Target, the UPF0434 protein C7450_105185 from Pseudomonadota: MTNEPTSPANPASDEPSVAEGTRVDPKLLEILVCPLTKANLEYDAARQELISRPAKLAYPIRDGIPIMLPEEARSIE

Starting design, a 74-residue minibinder: SLRRLMYMREFERVHAEVVRLAIGQSRPVQRAKERLYRKYQRAKREGASALEFEILLITMRVLRMYIIAEIAKS

Predicted starting complex, target first:
Amino acid sequence: MTNEPTSPANPASDEPSVAEGTRVDPKLLEILVCPLTKANLEYDAARQELISRPAKLAYPIRDGIPIMLPEEARSIE
Amino acid sequence: SLRRLMYMREFERVHAEVVRLAIGQSRPVQRAKERLYRKYQRAKREGASALEFEILLITMRVLRMYIIAEIAKS
Repeated sequence: MTNEPTSPANPASDEPSVAEGTRVDPKLLEILVCPLTKANLEYDAARQELISRPAKLAYPIRDGIPIMLPEEARSIE
Repeated sequence: SLRRLMYMREFERVHAEVVRLAIGQSRPVQRAKERLYRKYQRAKREGASALEFEILLITMRVLRMYIIAEIAKS
């Protein structure tokens, strides 16, 4: 007699740190520069931003796609 | 300025490549491509500076690289 329901093992959420859909390709990060300062960018995976410290801007990454437009960036004080 | 025209020409060339590469890609890719092209068209109408077109070109090149990487994952 085998009417025992088995709890489904669903470790469905073991990735709370992974941003939805993407992490930026490391080779892409190597060639990205701030369009204002031409300095290298710092990747913030948790916030999904590319940080330009000299410009004091954080460019958004939307749906895994870097949007390096100053008018869409967050000001870093 | 001559730099402004150079960036605009290069943007159009890279955009044509992105259009071809984006065939069959996800909706976020389509939206990013279309949004960036609309910003470019607006910049043209408004007589934007060479700097603004350089920023648009860099961003379109980044989108191209993103799509290439997505294709390689498939």

The site is made largely of target loops. A mostly nonpolar stretch from Ile65 to Pro70 runs through it, flanked by Arg62 and Asp63 at one end and Glu71 and Glu72 at the other. Target Leu28, Ile31, Leu32, Pro35 and Leu36 add more hydrophobic surface, with Lys38 nearby. The binder meets the site with its second and third helices. All structures and effects described here come from computational prediction, and none has been measured.

The first candidate is K39L, in helix 2, and on this prediction it would make binding much weaker. In the starting design, binder Lys39 rests against target Leu69 and forms salt bridges with target Glu71 and Glu72. Leucine is shorter and uncharged, so it may be unable to replace those interactions. The variant cannot be placed reliably on the target, which leaves that explanation tentative. The starting sequence remains the working design.

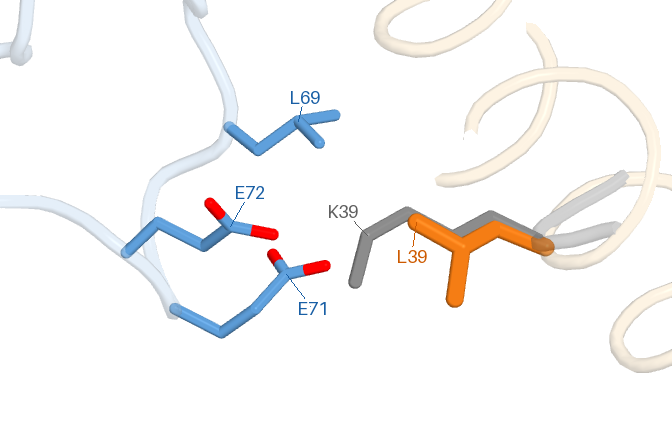
K39L laid onto the earlier design's pose, with the old side chain in gray, the new one in orange, and target Leu69, Glu71 and Glu72 in blue. Each close-up shows one of several predicted models, with close polar atoms joined by dashes; only those that persist from model to model count as bonds in the text.

Under E54I, in helix 3, the predicted affinity drops sharply. Binder Glu54 pairs with target Lys38, and isoleucine offers that lysine only a branched hydrocarbon. Loss of the salt bridge is a plausible cause, although the variant's modelled pose is too uncertain to show what Ile54 does. Glu54 stays.

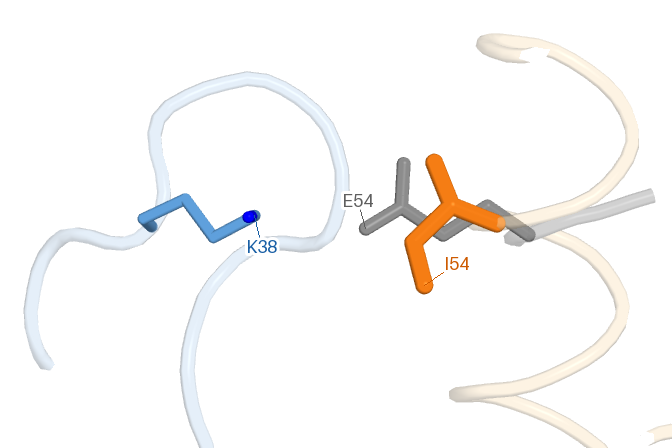
E54I shown with target Lys38.

One would expect the K39E variant to bind more weakly than the working design. It puts a negative charge where binder Lys39 pairs with target Glu71 and Glu72, which could turn attraction into repulsion. Again there is no dependable pose, so contacts cannot explain why glutamate costs less than leucine. The change is dropped.

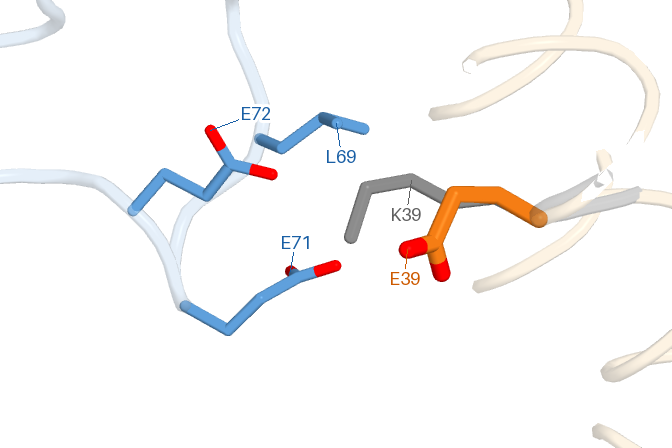
K39E laid onto the earlier design's pose, beside target Leu69, Glu71 and Glu72.

As modelled, A32H would make binding much stronger. In helix 2, the methyl group of binder Ala32 touches target Ile65, whereas the histidine ring lies against target Ile67. A longer side chain probably reaches hydrophobic loop surface that alanine leaves uncovered. The gain comes even though binder Lys39 loses its salt bridge to target Glu72. A32H enters the working design.

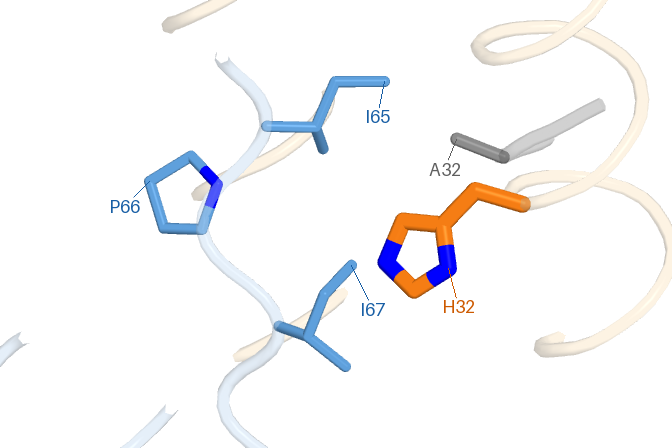
A32H beside target Ile65, Pro66 and Ile67.

With A69L, the computed affinity rises by a large step. Binder Ala69, toward the end of helix 3, only grazes target Asp25. Leucine in its place settles against target Asp25, Lys27 and Leu28, and binder Tyr66 also picks up a contact with that same Leu28. The likely benefit is a wider patch of buried nonpolar surface, to which the carbon chain of a lysine can also contribute. A69L is carried forward alongside A32H.

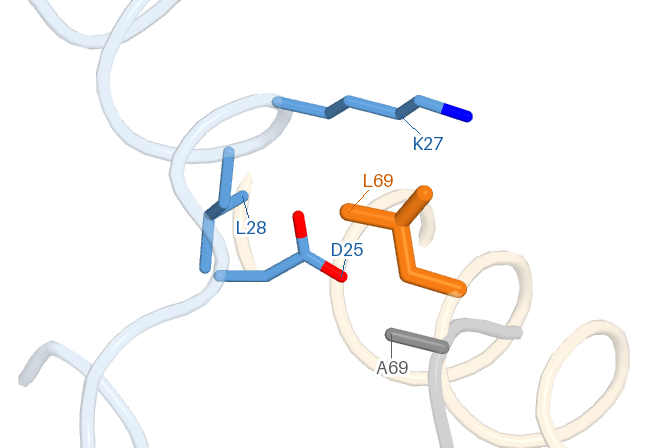
A69L with target Asp25, Lys27 and Leu28.

The R35I candidate is expected to bind about as tightly as the working design. Binder Arg35, in helix 2, forms a salt bridge with target Glu72 but also sits near the positive charge of target Arg62. Isoleucine makes no lasting contact with the target. Removing an attraction and a repulsion together may leave the balance nearly unchanged. Arg35 is retained.

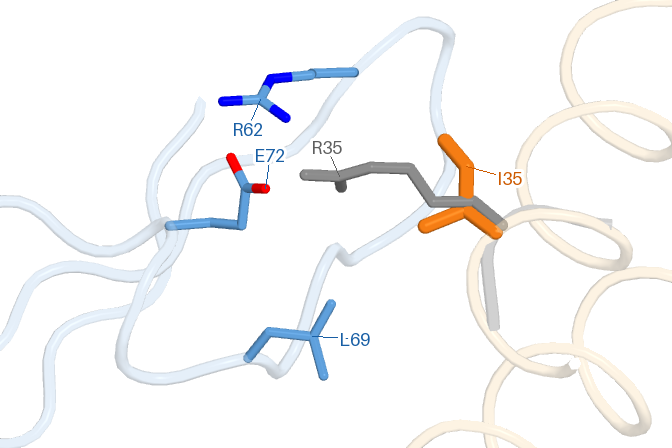
R35I with target Arg62, Leu69 and Glu72.

On this prediction, K39Y would make little difference to binding. At this stage binder Lys39 touches target Leu69 and pairs with target Glu71. Tyrosine lies against both and hydrogen bonds to target Glu72, while binder Arg42 takes over the salt bridge to Glu71. These replacements may make up for the lost lysine. The working design has changed since K39L, so tyrosine and leucine are not compared on equal terms. Lys39 stays.

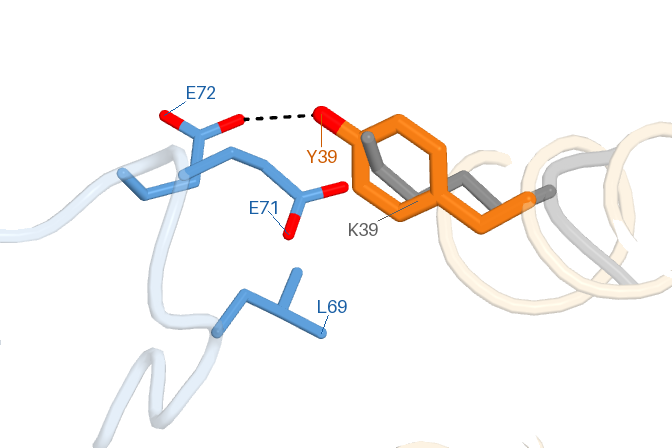
K39Y beside target Leu69, Glu71 and Glu72.

Under R38N, the modelled affinity hardly moves. Binder position 38 is in helix 2, next to Lys39, yet neither arginine nor asparagine engages the target consistently from there. That probably explains why losing both length and charge has so little effect. The change is not kept.

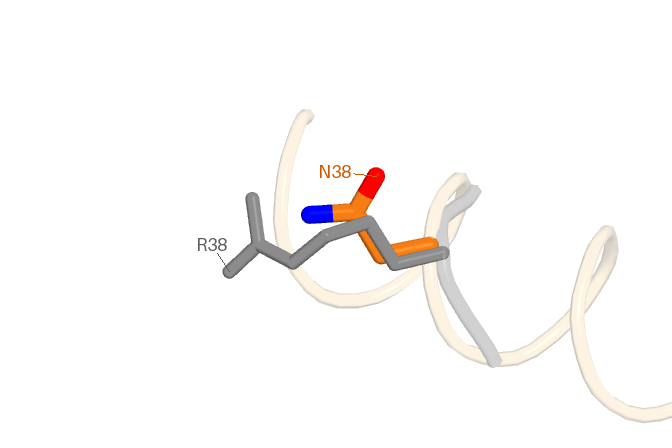
R38N, with no target residue close enough to be drawn.

One would expect the K73E variant to hold the target about as well as the working design does. Binder Lys73, at the end of helix 3, just brushes target Asp25, and glutamate brings a like charge near that aspartate. The pairing is unfavorable in principle, but water may screen it at the edge of the interface. Lys73 remains.

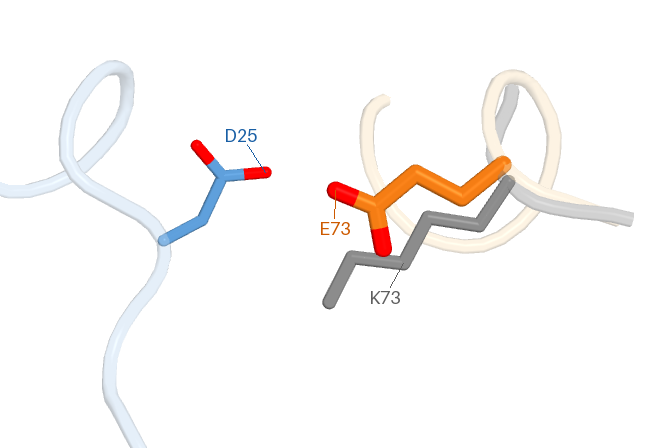
K73E shown with target Asp25.

The prediction for T59N is stronger binding. In helix 3, binder Thr59 hydrogen bonds to the backbone of target Met68 and rests against target Met68 and Leu69, and asparagine does the same. The differences appear elsewhere. Binder Lys39 regains its salt bridge to target Glu72, binder Leu51 meets target Leu36, and binder Leu63 meets target Ile65. Meanwhile, binder Ile58 loses touch with target Lys38, as does binder Val62 with target Met68. The amide may let the helix seat a little differently while keeping the hydrogen bond, though its own contacts do not explain the gain. T59N joins A32H and A69L in the working design.

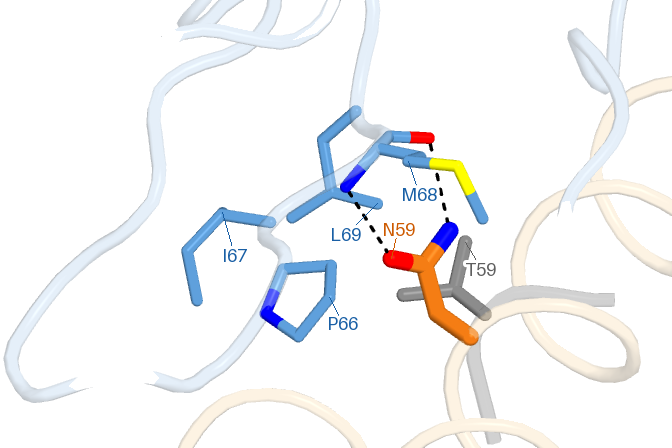
T59N with target Pro66, Ile67, Met68 and Leu69.

With H32M, the computed affinity stays about level. Binder His32 now touches both Ile65 and Ile67 of the target, and methionine keeps only the Ile67 contact. A flexible nonpolar chain doing as well as the ring suggests that reaching Ile67 matters more than any chemistry peculiar to histidine. His32 is retained.

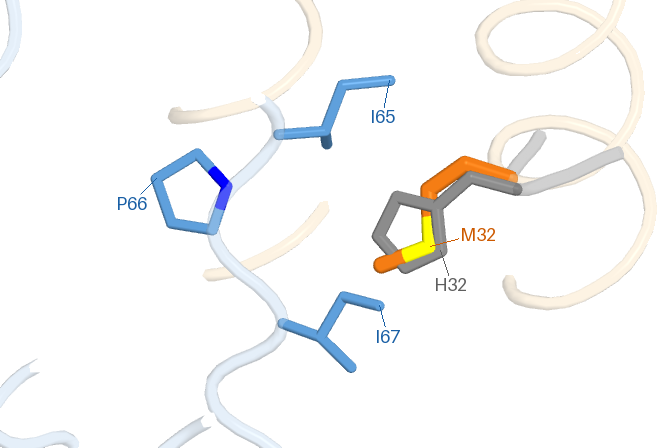
H32M beside target Ile65, Pro66 and Ile67.

The A48G candidate is expected to bind much as the working design does. Binder position 48 lies in the loop between helices 2 and 3, where neither alanine nor glycine has a persistent contact with the target. Glycine allows more backbone freedom, which this loop appears to tolerate without benefit. Ala48 stays.

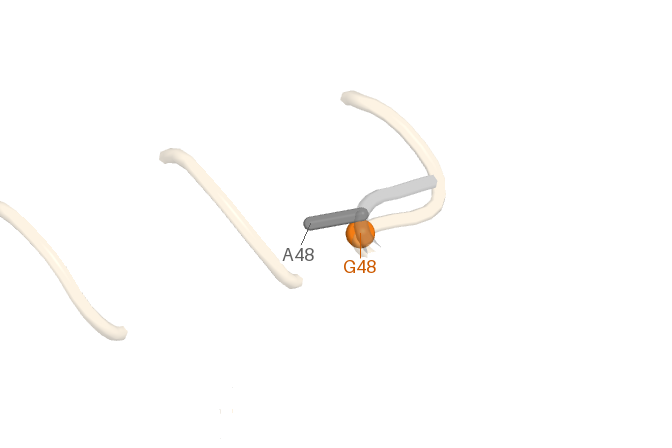
A48G, with no target residue near enough to be shown.

As modelled, E54D would leave binding about the same. Aspartate is one methylene shorter than glutamate but still forms the salt bridge to target Lys38, and binder Val62 recovers its contact with target Met68. Read alongside E54I, this suggests that the negative charge counts for more than the exact length of the side chain. The working design keeps Glu54.

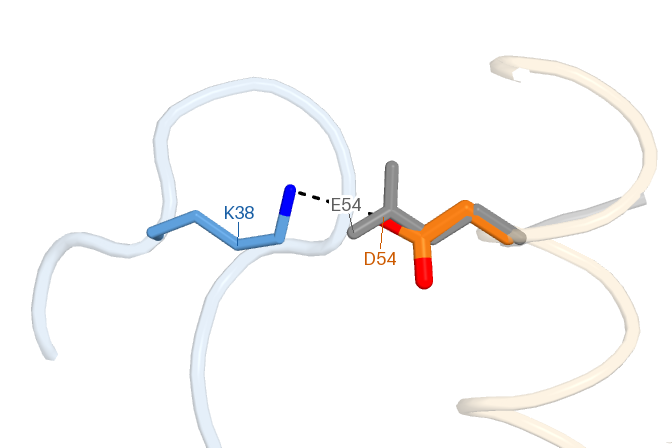
E54D shown with target Lys38.

Under H32Q, the predicted affinity is essentially unchanged. Glutamine keeps histidine's contact with target Ile67 and gives up the one with target Ile65, while binder Lys39 loses its salt bridge to target Glu72. Histidine, methionine and glutamine differ in polarity and shape, yet all reach Ile67 and fare alike, which supports reach as the useful property. His32 remains.

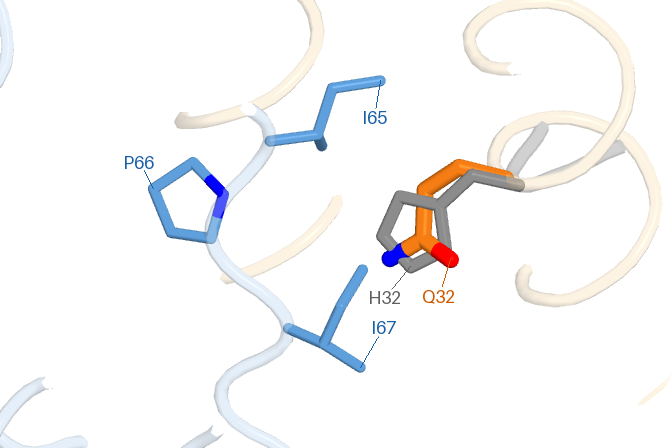
H32Q beside target Ile65, Pro66 and Ile67.

One would expect the K39F variant to bind about as tightly as the working design. Phenylalanine preserves the packing against target Leu69 but lacks the lysine's salt bridges to target Glu71 and Glu72. As with tyrosine, binder Arg42 steps in to pair with Glu71. Neither a charge nor a hydroxyl therefore seems essential at binder position 39 in this background, perhaps because the ring supplies packing while its neighbor supplies charge. The change is not adopted.

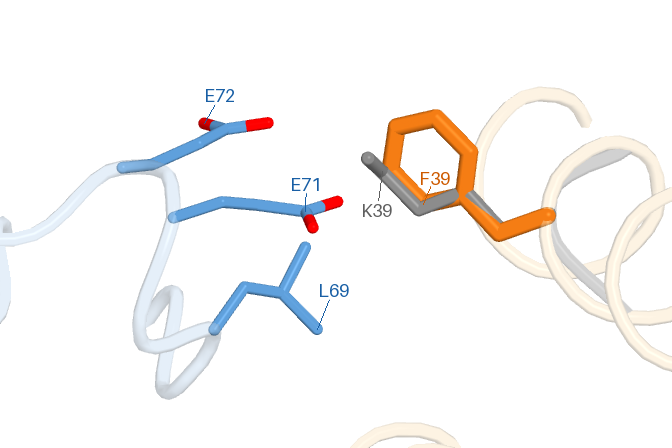
K39F with the old binder laid onto the new pose, beside target Leu69, Glu71 and Glu72.

On this prediction, L69F would make binding no appreciably stronger or weaker. Binder Leu69 contacts target Asp25, Lys27 and Leu28, and phenylalanine keeps the latter two. Binder Leu63 also loses touch with target Ile65, and binder Met65 with target Leu28. Covering Lys27 and Leu28 may be enough at this position, with nothing further gained from the ring's bulk. The binder keeps Leu69.

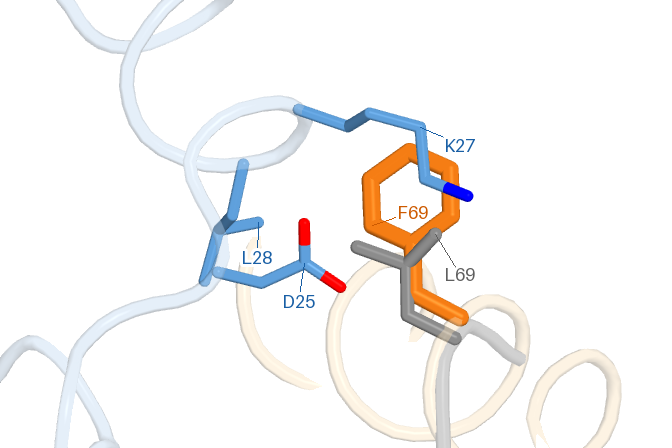
L69F with target Asp25, Lys27 and Leu28.

The best design of the series is A32H+T59N+A69L, which is predicted to bind far more strongly than the starting design and has a confidently modelled interface.

Its sequence: SLRRLMYMREFERVHAEVVRLAIGQSRPVQRHKERLYRKYQRAKREGASALEFEILLINMRVLRMYIILEIAKS

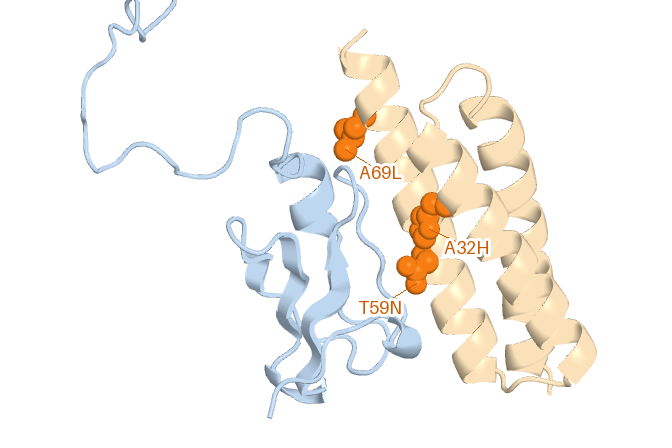
The whole final complex, with the target in pale blue, the binder in pale orange, and the side chains of A32H+T59N+A69L as orange spheres.

The predictions favor a binder that covers this target's nonpolar surface broadly. Binder position 32 does best with a side chain long enough to reach target Ile67, whether histidine, methionine or glutamine. Binder position 69 favors a large hydrophobic residue, leucine or phenylalanine, against target Lys27 and Leu28. At binder position 59, asparagine is preferred to threonine, with the hydrogen bond to the backbone of target Met68 preserved. Binder Ile55, Ile58, Val62, Met65 and Tyr66 supply much of the remaining modelled packing, though no candidate tests them.

Among the charged contacts, the predictions favor an acid of either length at binder position 54, opposite target Lys38. Lysine suits binder position 39, where it lies on target Leu69 and reaches target Glu71 and Glu72, and tyrosine or phenylalanine serves about as well in the improved designs. The changes tried at binder positions 35, 38, 48 and 73 make little predicted difference. The choices to avoid in the binder are alanine at 32 or 69, isoleucine in place of the acid at 54, and, at least in the starting background, leucine or glutamate at 39.